# Editing a minibinder against an HTH cro/C1-type domain-containing protein

The target was a bacterial HTH cro/C1-type domain-containing protein.

Target sequence: MRKTKETHTFDFRPLGLAIREARERAGLSRNDLGDKVFYGERHIADIENTGSHPSFQLFHDLVTMFNISVDEYFYPEKKIAKSTTRRQIETSLDLLSDSELKIIQGTIDGILNSRESKK

Starting binder sequence: SRWEGMSPEERREALRDPVAREMLRALFGYFLGRYAADEMSDEEIEAEIARTDPEELMRRTERKWEEAARAQ

Backbone model:
Amino acid sequence: MRKTKETHTFDFRPLGLAIREARERAGLSRNDLGDKVFYGERHIADIENTGSHPSFQLFHDLVTMFNISVDEYFYPEKKIAKSTTRRQIETSLDLLSDSELKIIQGTIDGILNSRESKK
Amino acid sequence: SRWEGMSPEERREALRDPVAREMLRALFGYFLGRYAADEMSDEEIEAEIARTDPEELMRRTERKWEEAARAQ
């Protein structure tokens, strides 16, 4: 049986929040983001705060810019290869120097060692 | 929108990128209910892109995407 349009509602608010958090992490104002995607600050705020539905193309631009996984939100039970968090970390690693990567490696080692010491 | 200036082949190629495929999976599998399964494979999405007129595909995608927003 196929679902009808009336049964296919989707809450965009979690995606709007993900966009907001990624924008803030990047140090961008809503005006800054609006300038990059050619929309006004109010439209950005509506998307981020109320889950207002952007056009297909605007949504594509936003999730591409911030490395957000769309499948994570539409199919939360699906095993996805790379979550939004993982995608964003991977992109950030490409920007780090070797000395900064050693700091990251130390943090990872500390997490893994904490697992071992609990045994 | 930025996509309005693209040729038909440029639009097909833009819709093949990984993000666009995720969004098309949501559109075809979630909102349109074209398949019994809850999601489409990458091969099924490519088949839809390949057999549909690019202008019609974009227009239909944007319309259905907007309809989903109104149903909230």

All structures and binding effects here were computed, and none should be taken as an experimental finding.

## M58->F

Once M58->F was in the sequence, predicted affinity was higher. In the binder's fourth helix, M58 had only grazed target Q57, whereas the phenylalanine rested against it, probably because a rigid ring offers a broader surface. This mutant became the parent, the design on which further edits were made until another outperformed it.

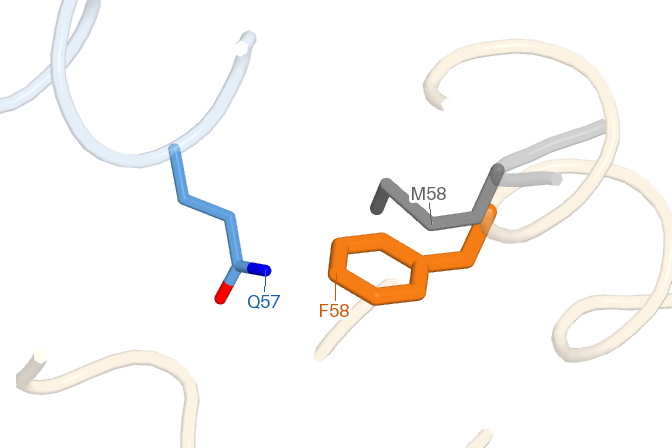
M58->F beside target Q57, with the old side chain in gray, the new in orange and target residues in blue. In every panel, a dashed line is a polar contact in that particular model; a bond that most other predictions lack is treated as absent in the text.

## M23->I

The M23->I form of the binder gripped the target less tightly in the model. From the second helix, M23 had reached target F56, F59, H60 and V70. Isoleucine kept F59 and H60 and added V63, but lost F56 and V70. A long, flexible side chain seemed to suit this largely hydrophobic patch better than a short, branched one, and methionine stayed.

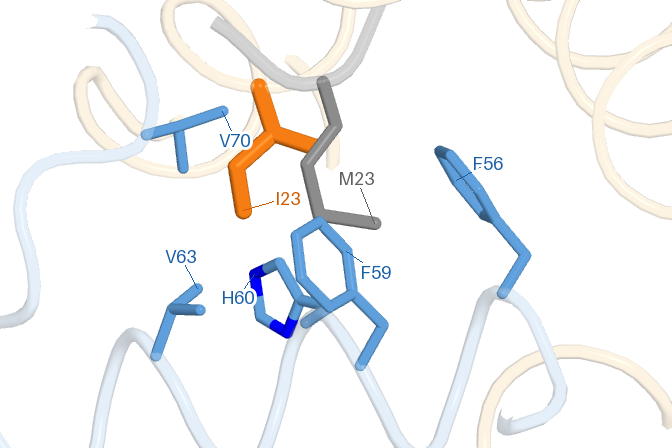
M23->I with target F56, F59, H60, V63 and V70.

## A20->D

Introducing A20->D decreased predicted affinity, and the edit was dropped. This second-helix alanine had just brushed target H60. Aspartate made a hydrogen bond to it, but binder D17 and V19 lost their own contacts with H60, and binder R2 lost its salt bridge to target D61. The new bond apparently displaced more than it added.

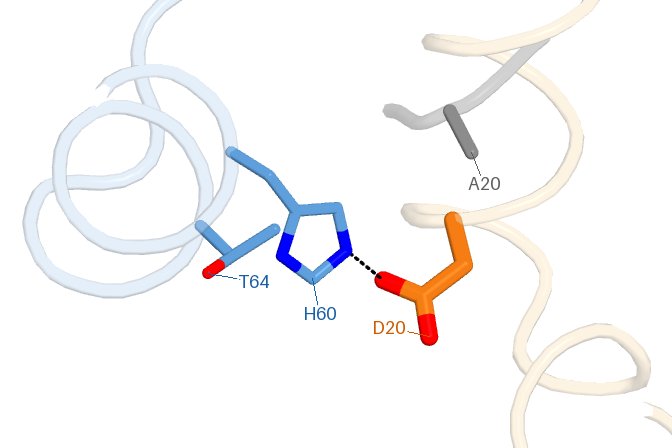
A20->D with target H60 and T64.

## W3->F, V19->E and Y35->F

After W3->F, V19->E and Y35->F, predicted binding deteriorated sharply, and the mutant could not be placed reliably on the target. In the parent, binder W3 had lain against target Q57 and H60, V19 against H60, and Y35 against K5. Putting a charge at V19's nonpolar contact may have been costly, but the effects could not be separated. The parent stood.

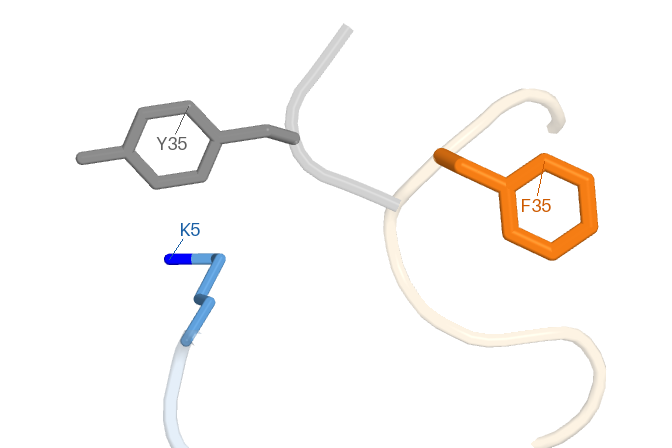
Y35->F near target K5, with the mutant laid onto the parent's pose.

## R2->G, D17->S and L24->E

Given R2->G, D17->S and L24->E, the mutant was expected to fall short of the parent. Binder R2 and D17 had hydrogen-bonded to target H60, R2 had also paired with D61, and L24 had touched F56. The binder moved, and none of the replacements held a lasting contact. Either the polar or the hydrophobic losses could have mattered, and the set was discarded.

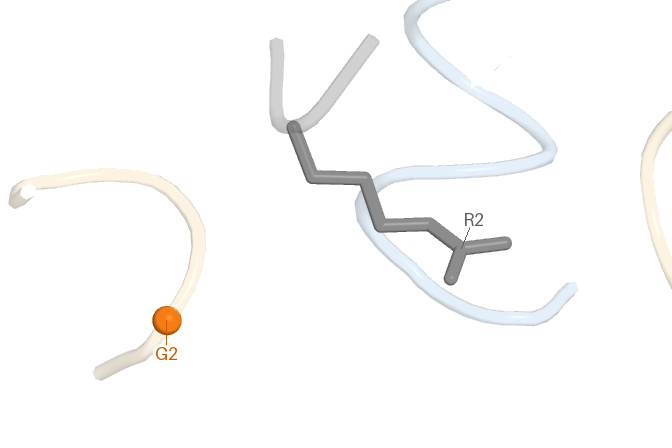
R2->G, with the parent laid onto the new pose and no target residue close enough to draw.

## W65->Y

With W65->Y in place, computed affinity was lower. The fourth-helix tryptophan had covered target H53, S55, F56 and F59, hydrogen-bonding to H53 and the backbone of P54. Tyrosine only leaned on H53, and the binder settled differently. Its smaller ring probably could not reproduce both the reach and the bonding geometry of the indole, so W65 remained.

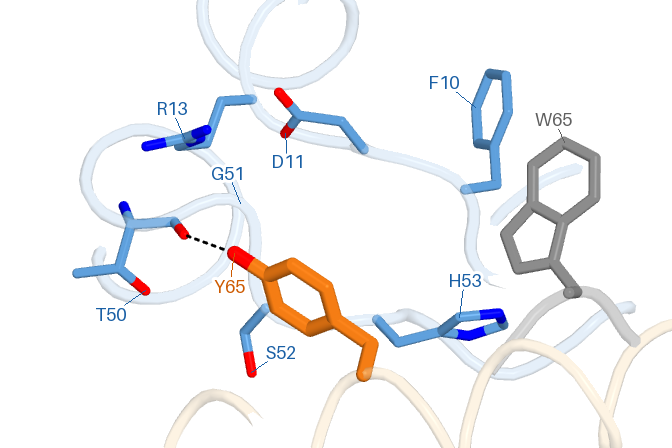
W65->Y near target F10, D11, R13 and T50 to H53, with the parent laid onto the new pose.

## E22->A, L24->I and Y30->E

The form carrying E22->A, L24->I and Y30->E held the target far less tightly in the prediction, with no trustworthy placement, and was set aside. All three positions lay in the binder's second helix. E22's contacts had included a salt bridge to target R87, L24 had met F56, and Y30 had rested on F10 and F74. Glutamate is a poor partner for such rings, though any of the edits could have contributed.

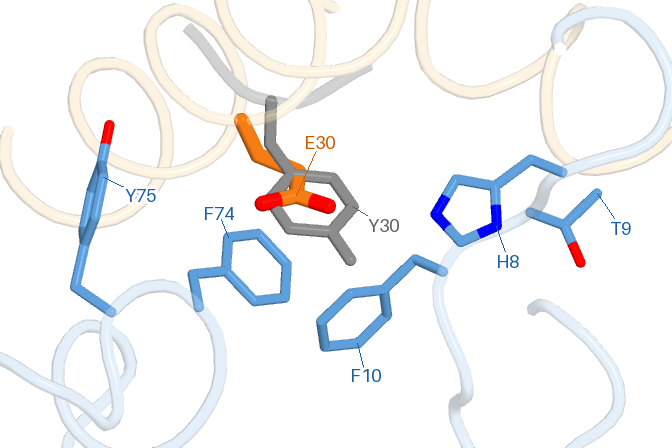
Y30->E with target H8, T9, F10, F74 and Y75.

## R2->Q and R25->I

Introducing R2->Q and R25->I greatly decreased predicted affinity and left the binding arrangement uncertain. Binder R2 had formed a salt bridge with target D61, and R25, in the second helix, had paired with D71 while lying against Y75. Neutral side chains cannot complement those acidic residues, which offered a plausible explanation without singling out either edit. Both arginines were retained.

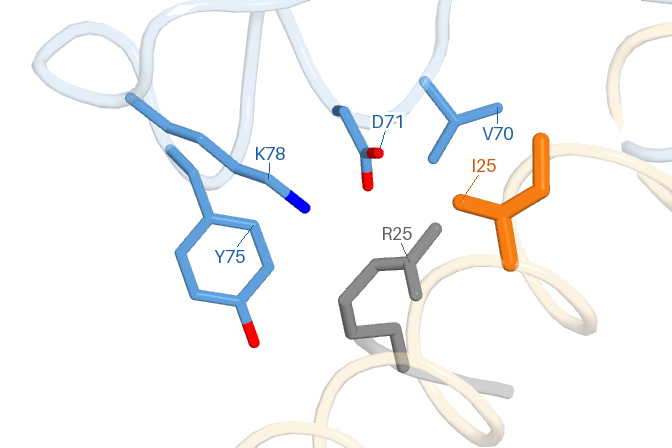
R25->I near target V70, D71, Y75 and K78, with the mutant laid onto the parent's pose.

## F31->M

Modelled binding after F31->M deteriorated severely, and no dependable complex emerged. At the end of the binder's second helix, F31 had sat against target F10 and F74. Methionine is also hydrophobic, so the result suggested that the ring's shape mattered, either for meeting those aromatics or for supporting the binder's fold. F31 was kept.

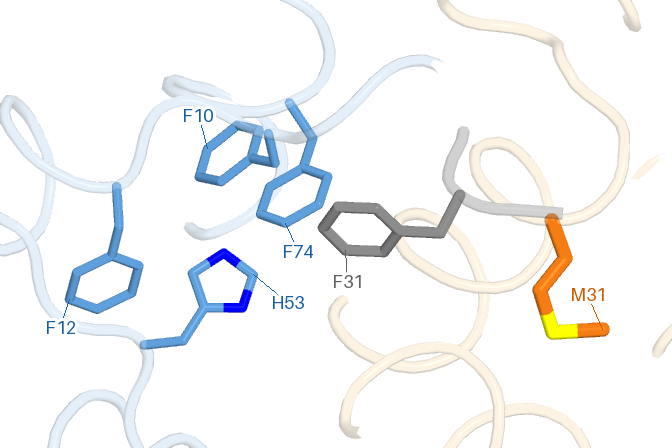
F31->M with target F10, F12, H53 and F74.

## W3->F and G5->R

Given W3->F and G5->R, the mutant was expected to surpass the parent by a wide margin. In the binder's N-terminal loop, F3 kept tryptophan's contacts with target Q57 and H60 and added a hydrogen bond from its backbone to D61. R5 reached target F38, where glycine had offered nothing; arginine's flat, charged end suits an aromatic face.

The binder also repositioned, bringing its V19 onto target V63 and N67 and its M23 onto V63, while its R2 gave up the D61 salt bridge. Neither edit could be credited alone, but W3->F was evidently tolerable in this company. The pair went forward in the new parent.

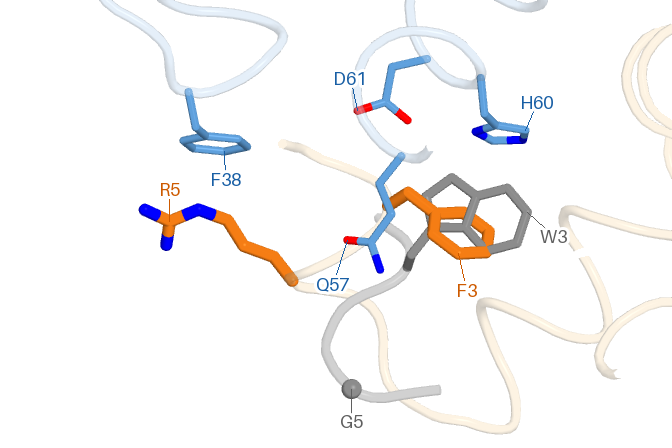
W3->F and G5->R with target F38, Q57, H60 and D61.

## G33->E and W65->I

Once G33->E and W65->I were present, predicted affinity was much lower, and the binder had no reliable placement. Its W65 had by now nestled among target F12, P54, F56, F59 and F74, while loop residue G33 made no lasting contact. Losing the indole fitted the earlier tyrosine result, although replacing glycine might also have strained the loop. Neither edit was kept.

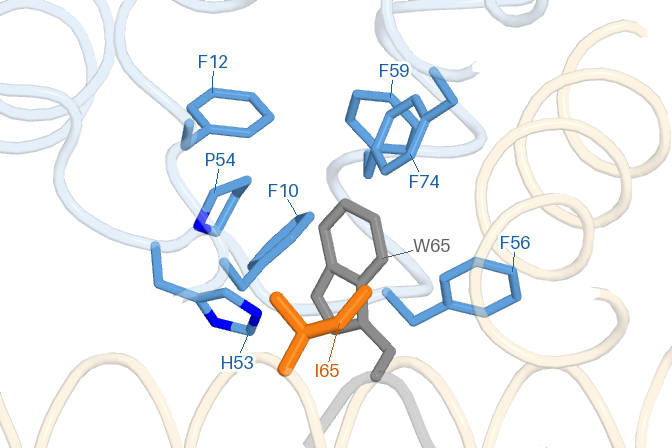
W65->I near target F10, F12, H53, P54, F56, F59 and F74, with the mutant laid onto the parent's pose.

## A37->W and E62->V

The A37->W, E62->V form gripped the target much less tightly in the model and was abandoned. Tryptophan gave binder loop position 37 a new contact with target Y75, and V62 in the fourth helix touched F56 as glutamate had. However, the binder shifted, its V19 leaving target V63 and N67 and its A26 leaving V70. That rearrangement may have outweighed the added contact.

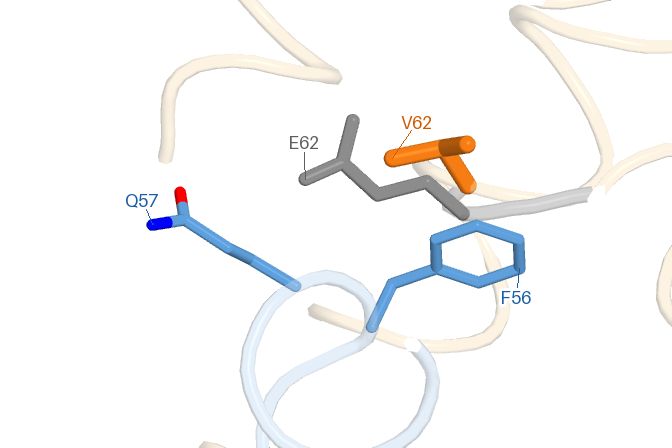
E62->V with target F56 and Q57.

## Y35->F, A37->G and T61->V

Introducing Y35->F, A37->G and T61->V increased predicted affinity, and all three passed into the new parent. Binder position 35 lost its contact with target H8, position 37 stayed clear of the target, and V61 met F56 as threonine had. Exchanging a hydroxyl for a methyl beside that ring may have helped, but the contacts did not explain the gain, particularly as binder R34 lost a salt bridge to target E77.

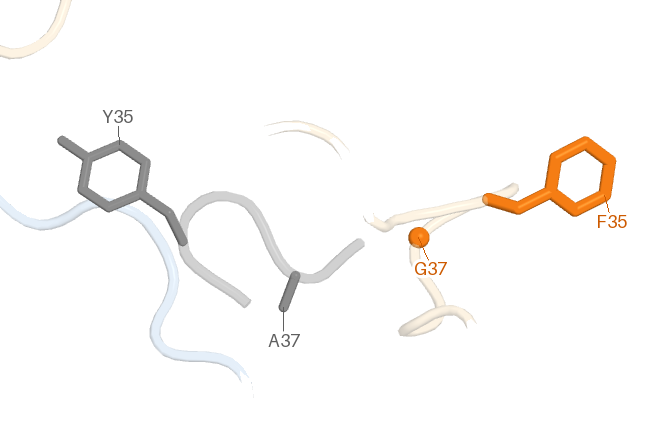
Y35->F and A37->G, with the parent laid onto the new pose and no target residue close enough to draw.

## F3->D

Predicted binding deteriorated after F3->D, so phenylalanine stayed. Binder F3 had lain against target Q57 and H60, with its backbone bonded to D61. Aspartate held none of these, and as the binder moved, its S1 and R2 lost contacts too. A small acidic side chain probably lacked the necessary surface and may have been repelled by D61.

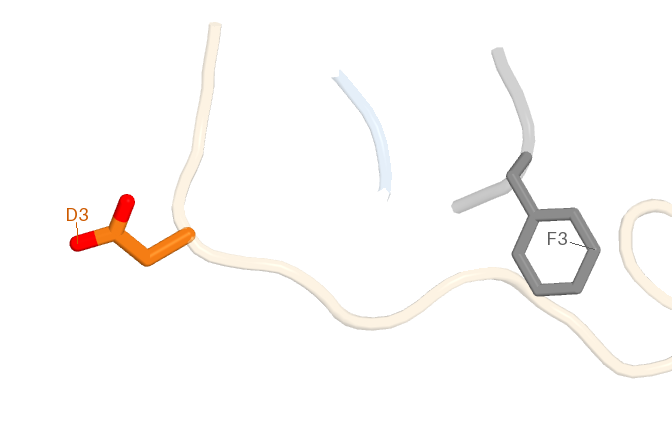
F3->D, with the parent laid onto the new pose and no target residue close enough to draw.

## S41->T, I45->L and A68->E

Given S41->T, I45->L and A68->E, the mutant was expected to bind less well than the parent. Binder positions 41 and 45 remained off the interface, and E68 in the fourth helix only skimmed target H8. Binder Q72 lost its hydrogen bond to the backbone of target F10, but the contacts otherwise explained little. The parent was unchanged.

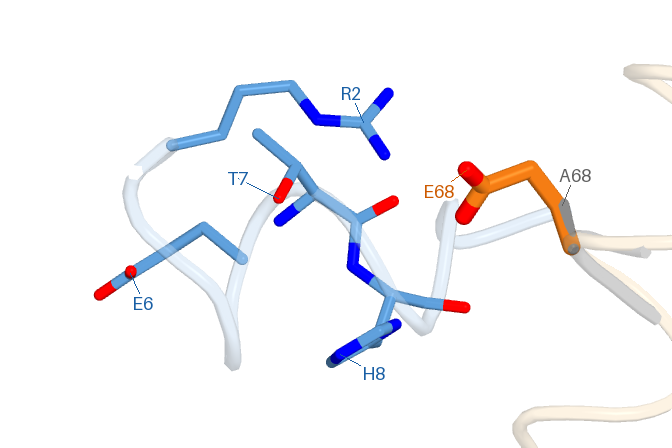
A68->E with target R2, E6, T7 and H8.

## S1->T, E4->M and Q72->L

With S1->T, E4->M and Q72->L at the binder's two ends, computed affinity was lower. T1 touched target Y39, Q57 and L58, M4 met Q57 more fully than glutamate had, and L72 reached T9 and H53. Yet binder S1's hydrogen bonds to target Q57 and the V37 backbone disappeared, as did Q72's to the F10 backbone and F3's to D61. The extra packing apparently did not repay these losses, and the edits were dropped.

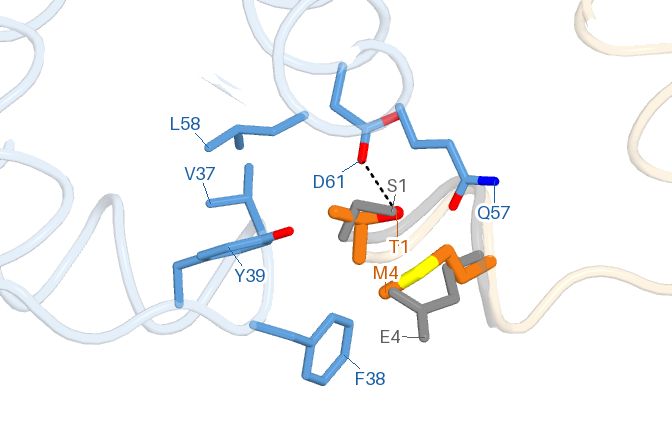
S1->T and E4->M with target V37, F38, Y39, Q57, L58 and D61.

## R2->A and A68->E

The R2->A, A68->E form held the target less tightly in the prediction and was not kept. Binder R2 had stretched across target K36, F38 and D61, with a backbone hydrogen bond to D61; alanine merely grazed F38. E68 gained contacts with target T9 and F10, including a bond to the F10 backbone. Shortening R2 was a plausible cost, though its effect was not isolated.

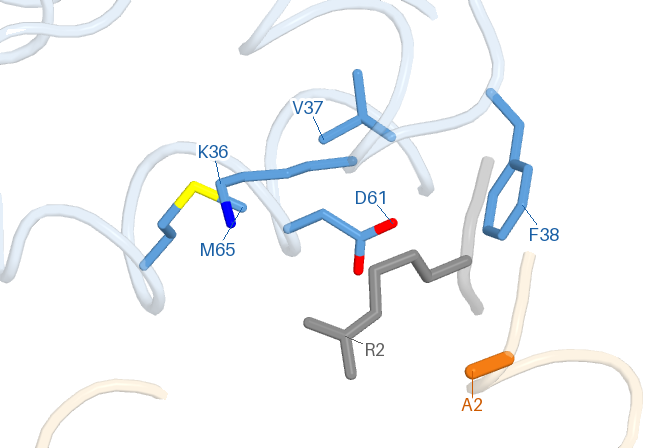
R2->A with target K36, V37, F38, D61 and M65.

## S1->Y, R5->V and M40->E

Introducing S1->Y, R5->V and M40->E decreased predicted affinity. Binder Y1 touched target Y39 but lost serine's hydrogen bonds to V37 and Q57, and V5 no longer reached F38. Binder position 40 stayed away from the target, while F3 lost its backbone bond to target D61. A loosened N-terminal loop seemed the likeliest cause, and the parent stood.

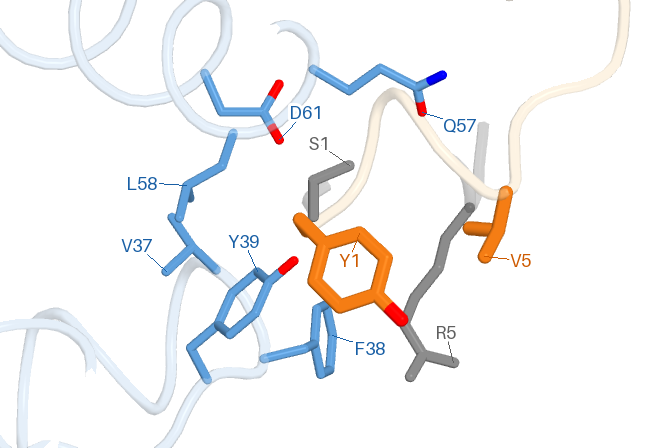
S1->Y and R5->V with target V37, F38, Y39, Q57, L58 and D61.

## E67->R and A68->E

Modelled binding after E67->R and A68->E deteriorated, and neither was adopted. In the fourth helix, R67 made no lasting contact and E68 just brushed target H8, while distant binder S1 lost its backbone bond to target V37. The contacts gave no clear explanation. Every mutant containing A68->E had fared worse, but that edit was never tried alone.

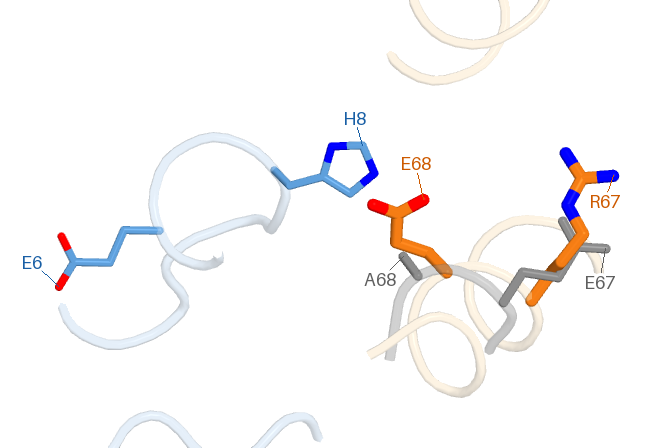
A68->E and E67->R with target E6 and H8.

## What this target wants from a binder

The best design carried W3->F, G5->R, Y35->F, A37->G, M58->F and T61->V. It was predicted to bind far better than the start, with a confidently modelled interface.

Final binder sequence: SRFERMSPEERREALRDPVAREMLRALFGYFLGRFAGDEMSDEEIEAEIARTDPEELFRRVERKWEEAARAQ

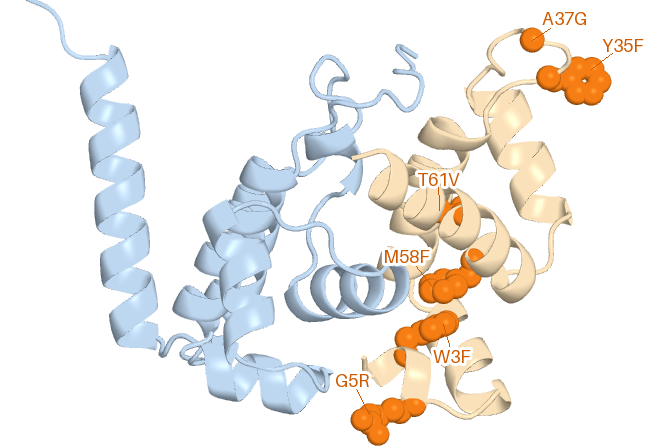
The final complex, with the target in pale blue, the binder in pale orange and side chains that differ from the start as orange spheres.

The predictions favored hydrophobic coverage of target F56, F59, V63, V70 and F74. Single edits supported a large indole at binder position 65, a flexible methionine at 23, and phenylalanine at 58 beside target Q57 and H60. They also favored phenylalanine at 31, although it made no lasting target contact in the final model. Binder V19, L24, A26, L27, Y30 and V61 completed the nonpolar surface.

In the N-terminal loop, the models preferred an aromatic ring at binder position 3. Evidence from combined edits also pointed to a small, hydrogen-bonding serine at 1 and long arginines at 2 and 5 against target F38. Charge pairing by binder E22 with target R87, and binder R25 with target D71, persisted, though neither was tested alone.

The predictions argued against shrinking the aromatic anchors, placing aspartate at binder positions 3 or 20, and gaining a new contact at the expense of established hydrogen bonds or packing.